# Designing a minibinder for an oomycete RecQ mediated genome instability protein

The target is the RecQ mediated genome instability protein 1 N-terminal domain-containing protein from Oomycota.

Target sequence: MSSRSQPKKLTLTRVKDLSPALSNKEINVKVIVLESNAKDEANASNNATLLVGDDSGCVSLVLPKTAALHVRLGDILQLAGTQLVLKSNRVYLWGGKVERVGEFLLLFKESANVSNITWVKDPTNPDVLIPGRNPAKRPKPQAAK

Starting minibinder: QLTEEELERRFEAEVREYLALYREQARAQGREPSPEEFRLYRRQVRRLLRRRYAREFERFRQQ

In silico complex, binder last:
């Protein structure tokens, strides 16, 4: 009698929880494709940039163009082992094993683009990155004005 | 080659099909989508499906 263990379930990260703290970890996400430049004639790069999202937000995803050409707007992708990359103080996802698992049947939140957050060092704890573009967290200096 | 009316008809039919599938999926998971959730989904699938059809719609908007 054989005992066949089921593969363990992938632990998925929600888009809103992507931050530089995850740069050294394996990340798995389930997202819907919102935009892609893979088929744009102006894109001469070997890579394509997509916008992908789930019901918590959206984020930029970079793939080799050959992989991105097989992906259509509205496809639902499960990415296994994607990397969070911090470049120019912003994050994006790079690569991973792409599996198309459906289309259109996933809510998304396009208004919360995580790749638009600029990350800076916390002045009181330089080992920690915090969002730099949130004015409520960066009060103006108490001016002698 | 599709006429603009045929393209709109296919777009609307595809939207209705995804709305029905969304309802079926929620019920299979034991969920009842609220009217607000359903209106949100309808708006989102329509917007995204228009992006997928964008070339065909641009042809008619530029005439």
């Amino acid at each position: 009698m054989s005992s066949r263990s089921q593969p363990k379930k992938l632990t998925l990260t929600r888009v809103k929880d992507l931050s530089p703290a995850l740069s050294n970890k394996e990340i798995n996400v389930k997202v819907i494709v919102l935009e892609s430049n893979a088929k744009d004639e102006a894109n001469a790069s070997n890579n394509a940039t997509l916008l992908v999202g789930d019901d918590s937000g959206c984020v930029s995803l970079v793939l080799p163009k050959t992989a991105a050409l097989h992906v259509r707007l509205g496809d639902i992708l499960q990415l296994a082992g994607t990397q969070l990359v911090l470049k120019s103080n912003r994050v994006y996802l790079w690569g991973g094993k792409v599996e198309r698992v459906g289309e259109f049947l996933l809510l998304f939140k396009e208004s919360a683009n995580v790749s638009n957050i600029t990350w800076v060092k916390d002045p009181t704890n330089p080992d920690v990155l915090i969002p730099g573009r949130n004015p409520a967290k960066r009060p103006k200096p108490q001016a002698a004005k | 080659q599709l006429t603009e009316e045929e393209l709109e008809r296919r777009f609307e039919a595809e939207v209705r099909e995804y709305l029905a599938l969304y309802r079926e999926q929620a019920r299979a998971q034991g969920r009842e989508p609220s009217p607000e959730e359903f209106r949100l989904y309808r708006r989102q699938v329509r917007r995204l499906l228009r992006r997928r059809y964008a070339r065909e719609f641009e042809r008619f908007r530029q005439q």

All structures and changes in binding described here are computational predictions, and none has been checked by experiment.

## Helix 2 and the loop around target F104

Trial 1 mutates the binder from L to V at position 48, in helix 2, and computed binding stays about the same. L48 rests against the target's I32, L34, F104 and F108. The shorter valine keeps both phenylalanines and trades the other two for target L73, while binder Q25 loses its hydrogen bond to the backbone of target L105. Either aliphatic side chain seems to suit this hydrophobic patch. The starting design remains the parent, the best design so far, on which the next mutation is made.

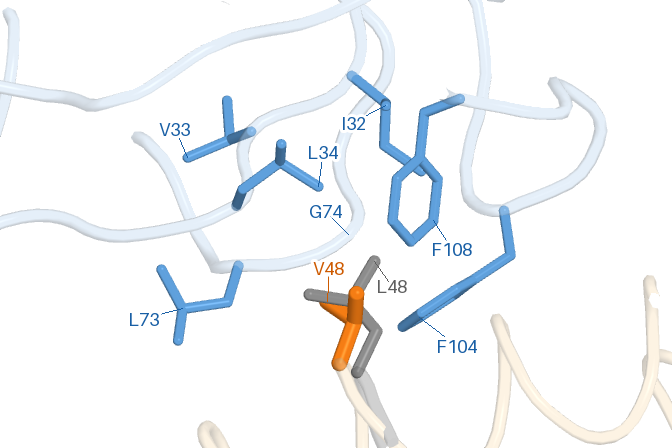
L to V at position 48, with the old side chain in gray, the new one in orange and target residues, including L34, L73, F104 and F108, in blue. Each close-up shows one of several predicted models, with close polar atoms joined by dashes; the discussion ignores those that don't recur across predictions.

Trial 2, E to K at position 37 in helix 2, is predicted to diminish binding. E37 only grazes target L107, and the lysine finds no lasting partner. The backbone of target L105 gains a hydrogen bond from binder Y41 and loses the one from Q25. These contacts do not clearly explain the decline. E37 stays.

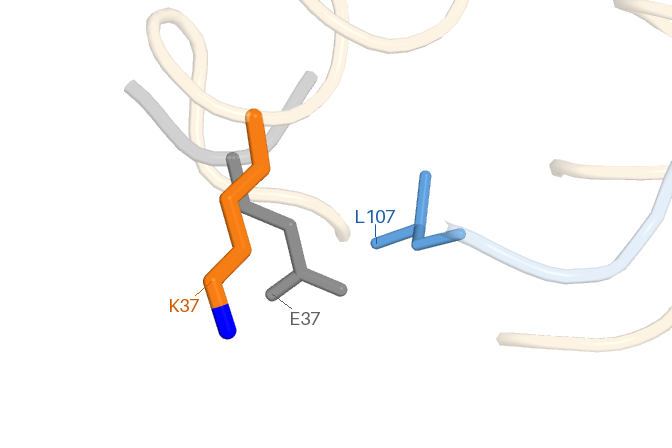
E to K at position 37, shown with target L107.

Trial 3 combines Y to S at position 22, in helix 1, with Q to R at position 44, in helix 2, and the modelled interaction gets weaker. In the parent, Y22 lies against target L105, while Q44 contacts target F108 and hydrogen bonds to its backbone. The mutant cannot be placed reliably on the target, so its contacts are unknown. Neither mutation can be blamed alone, and both are dropped.

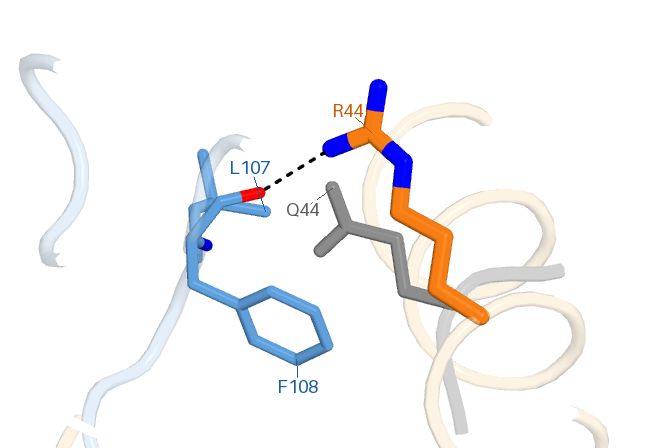
Q to R at position 44, shown with target L107 and F108.

In trial 4, with Y to F at position 41 in helix 2, computed binding goes up. Both rings nestle against target F104, L105 and L107, but phenylalanine lacks the hydroxyl that bonds to the F104 backbone. A buried hydroxyl must shed its water, and this hydrogen bond may not repay that cost in such nonpolar surroundings. The F41 design becomes the parent.

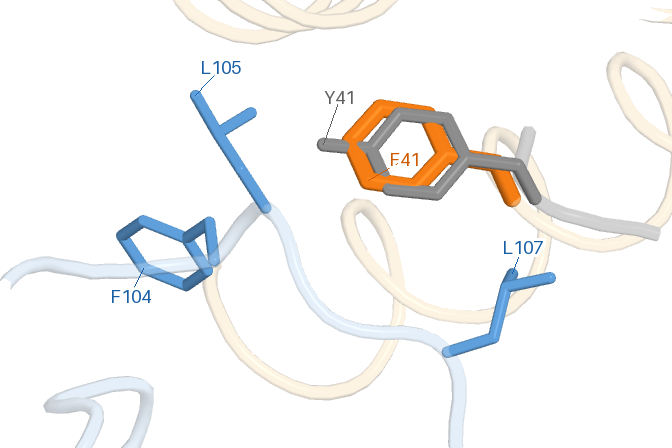
Y to F at position 41, with target F104, L105 and L107.

## Both helices around target E103 and L105

Trial 5 changes R to A at position 52, in helix 2, and leaves predicted binding essentially unchanged. R52 forms salt bridges with target D75 and E103, hydrogen bonds to the L73 backbone, and leans on R72 and F104. Alanine merely brushes target L73, while binder L48 picks up target G74. Perhaps the arginine's gains are offset in this parent by desolvation and by the nearby positive charge of target R72. The parent keeps R52.

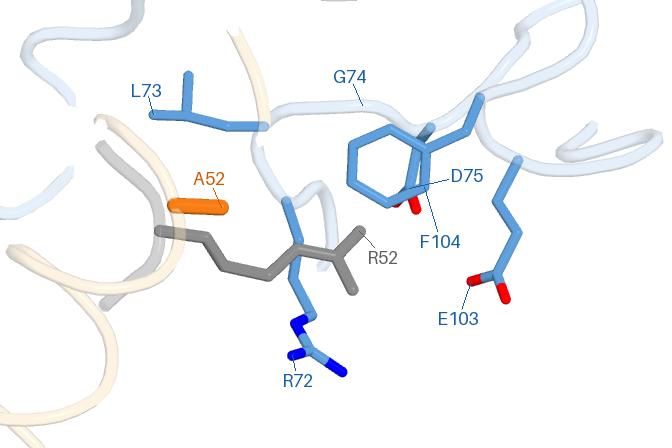
R to A at position 52, with target R72, L73, D75, E103 and F104.

With Y to L at position 18, in helix 1, trial 6 shows no real change in the modelled interaction. Y18 hydrogen bonds to target E103 and touches both E103 and F104, whereas leucine retains only the F104 contact. This suggests that the hydrogen bond adds little. The leucine is not carried forward.

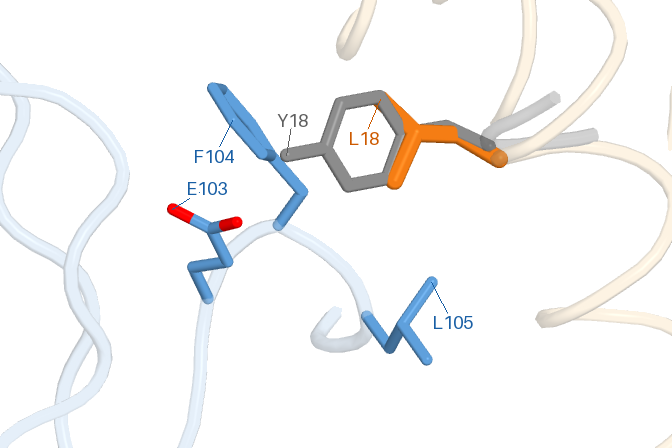
Y to L at position 18, with target E103, F104 and L105.

Trial 7 makes L to K at position 21, also in helix 1, and computed binding holds steady. Both side chains lie against target L105. Lysine's methylene groups can plausibly stand in for leucine while its charged tip stays in water. The parent is unchanged.

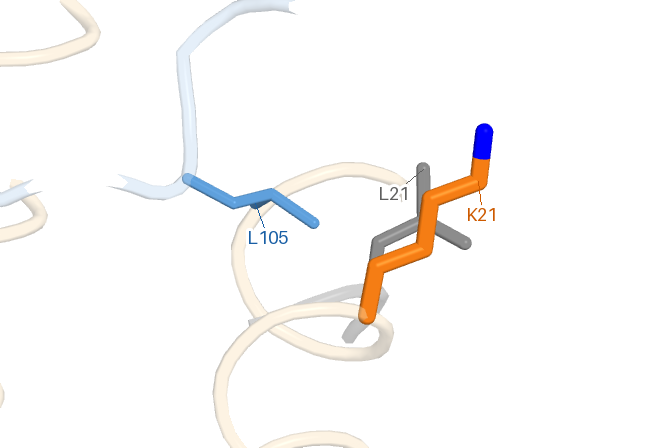
L to K at position 21, beside target L105.

## The middle of helix 2, facing target F104 and F108

Trial 8, L to K at position 48, is expected to give a much weaker binder. Leucine sits among target I32, L34, F104 and F108, but the lysine mutant has no dependable bound arrangement. Since valine is tolerated here, the likely problem is putting a charge into a hydrophobic patch, perhaps with less access to water than at position 21. The mutation is discarded.

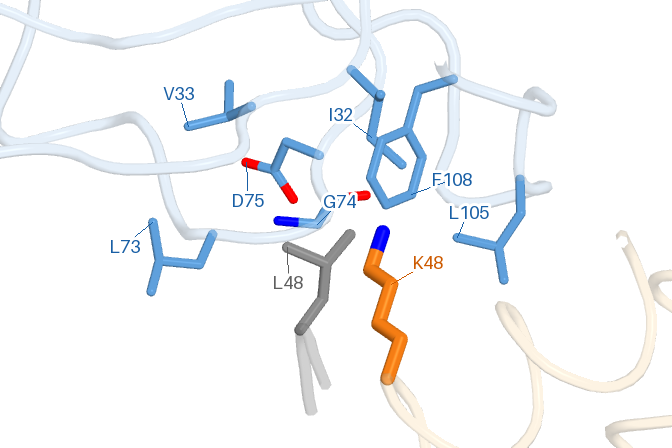
L to K at position 48, with target residues including I32, L73, D75 and F108.

In trial 9, Q to Y at position 44, computed binding goes down sharply. Glutamine both touches target F108 and hydrogen bonds to its backbone. The mutant's placement is too uncertain to assign contacts, though a bulky ring may be unable to reproduce that fit. Trial 3 also replaces Q44 with a larger residue, but its second mutation clouds the comparison. Q44 is retained.

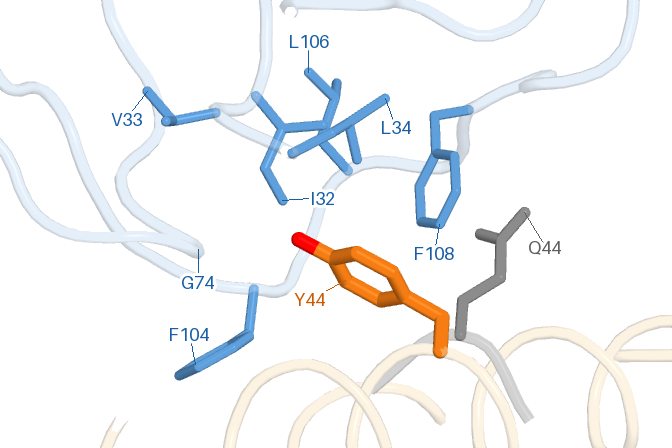
Q to Y at position 44, with target residues including L34, F104 and F108.

Trial 10, V to A at position 45, is predicted to boost binding. Valine presses against target F104, which alanine hardly reaches. Elsewhere, binder L48 gains contact with target G74, binder R52 gains side-chain packing against target L73 as R51 loses it, and binder R55 forms a hydrogen bond to the backbone of target S36. The smaller side chain may let helix 2 settle more favorably along the target. The new parent carries F41 and A45.

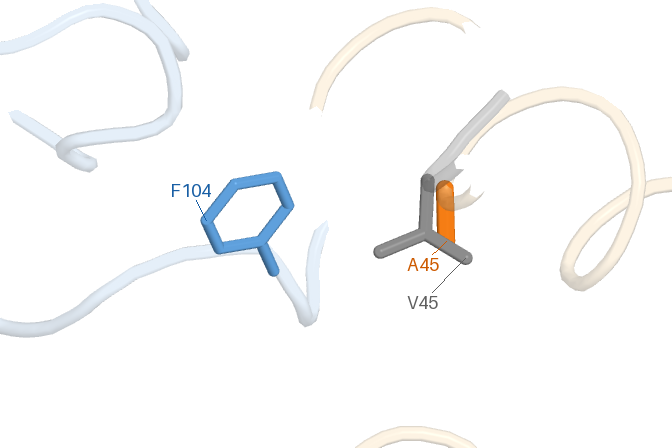
V to A at position 45, beside target F104.

## Charged residues along helix 2

Trial 11 changes R to K at position 52, and the modelled interaction gets much weaker. Lysine keeps the charge but holds none of arginine's contacts, including the salt bridges to target D75 and E103. Binder Y18, R55 and E56 also lose their respective links to target L105, S36 and R72, although binder R51 regains target L73.

Alanine is tolerated here in trial 5, so losing arginine's contacts is not a sufficient explanation. R52 may matter more once A45 is present, or an unpaired lysine may carry a cost that alanine avoids. The parent keeps its arginine.

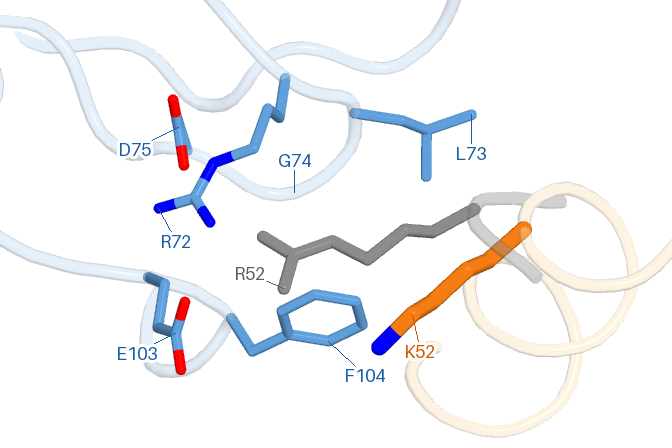
R to K at position 52, with target R72, L73, D75, E103 and F104.

Trial 12, E to Q at position 56, is predicted to diminish binding greatly. E56 forms a salt bridge with target R72, while the similarly sized but neutral glutamine makes no stable contact. Again binder R55 loses target S36 and binder R51 regains target L73. The negative charge probably helps secure this end of the helix, and may ease repulsion between binder R52 and target R72. E56 stays.

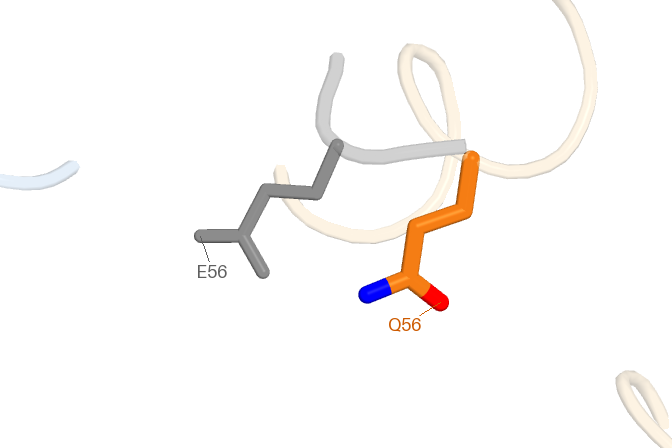
E to Q at position 56, with the old binder superimposed on the new pose and no target residue near enough to draw.

With E to L at position 37, in trial 13, computed binding goes down steeply. Either side chain only skims target L107. Farther along the helix, binder R52 stops packing against target L73 and binder R55 loses its bond to target S36. Both lysine and leucine fare worse than glutamate, hinting that the acid matters, but its direct contacts do not show why. The mutation is dropped.

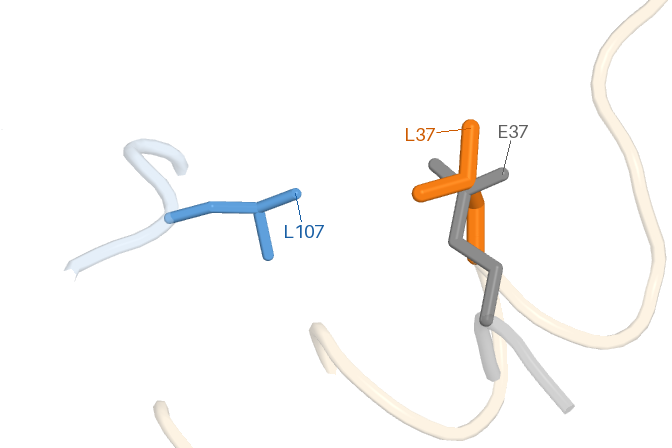
E to L at position 37, shown with target L107.

## The hydrophobic center and its surroundings

Trial 14 pairs Y to F at position 18 with L to V at position 48, and the result is expected to be a stronger binder. F18 stays against target E103 and F104, giving up tyrosine's hydrogen bond to E103 and its contact with L105. V48 keeps target F104 and F108 and exchanges I32, L34 and G74 for L73.

Both positions now offer slightly smaller, nonpolar side chains, which may fit better around target F104. Valine alone is neutral in trial 1, but that parent differs, and F18 is never tested alone, so neither earns separate credit. Both mutations enter the parent.

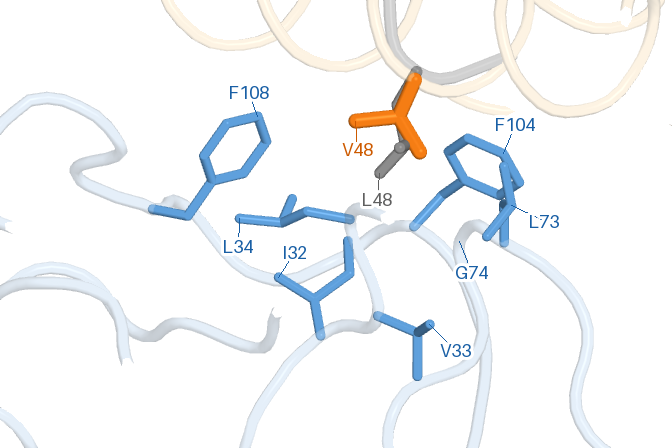
L to V at position 48, with target residues including I32, L34, L73, F104 and F108.

Trial 15 makes E to R at position 24, in helix 1, and the modelled interaction gets weaker. Neither residue has a persistent partner on the target, so contacts offer no explanation. Reversing the charge might affect longer-range electrostatics or the helix itself. E24 is kept.

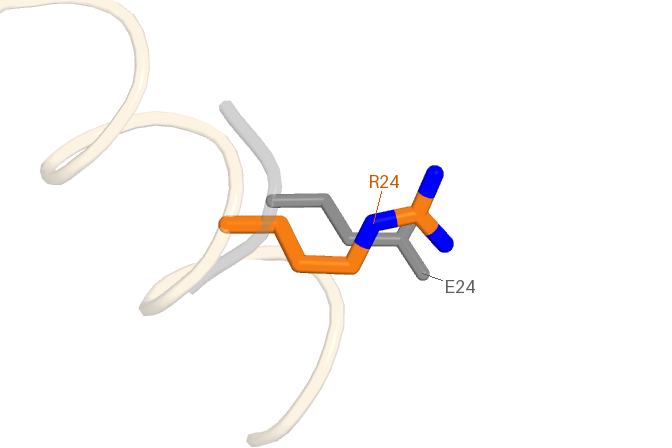
E to R at position 24, with no target residue close enough to appear.

In trial 16, R to K at position 47 in helix 2, predicted binding is about level with the parent's. Lysine preserves the salt bridge to target E110 but loses arginine's contact with target F108. A positive charge appears sufficient here, unlike at position 52 in trial 11. The parent retains R47.

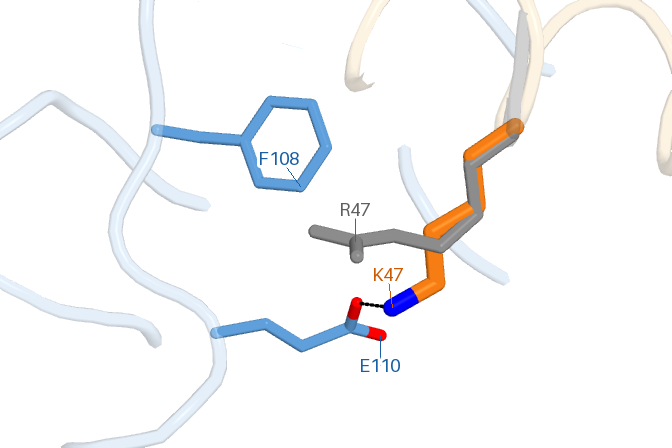
R to K at position 47, with target F108 and E110.

## The whole interface

The best design comes from trial 14 and is expected to be a much stronger binder than the starting one. It carries Y to F at position 18, Y to F at position 41, V to A at position 45 and L to V at position 48.

Final minibinder: QLTEEELERRFEAEVREFLALYREQARAQGREPSPEEFRLFRRQARRVLRRRYAREFERFRQQ

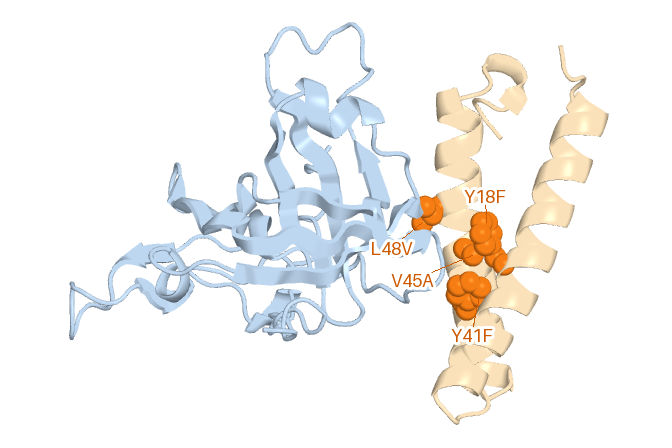
The final complex, with the target in pale blue, the binder in pale orange and side chains that differ from the start as orange spheres.

The predictions favor a nonpolar face against the target loop bearing F104, L105, L107 and F108. On the binder, that means phenylalanine at 41, a small alanine at 45, valine or leucine at 48, and a hydrophobic residue at 18, where no hydroxyl seems needed. Binder L21, Y22, L40 and L49 complete this face, while Q25 and Q44 hydrogen bond to the loop's backbone.

Around that center, the models favor complementary charges: arginine or lysine at binder position 47 for target E110, glutamate at 56 for target R72, and arginine over lysine at 52 for target D75 and E103, although alanine is tolerated there in an earlier parent. Binder R51 and R55 add salt bridges to target E110 and D40, respectively, but are untested by mutation.

The predictions argue against lysine in the hydrophobic patch at binder position 48, a bulky ring at 44 and removal of the charge at 56. They also favor keeping the binder's glutamates at 24 and 37, even though these make little or no contact with the target.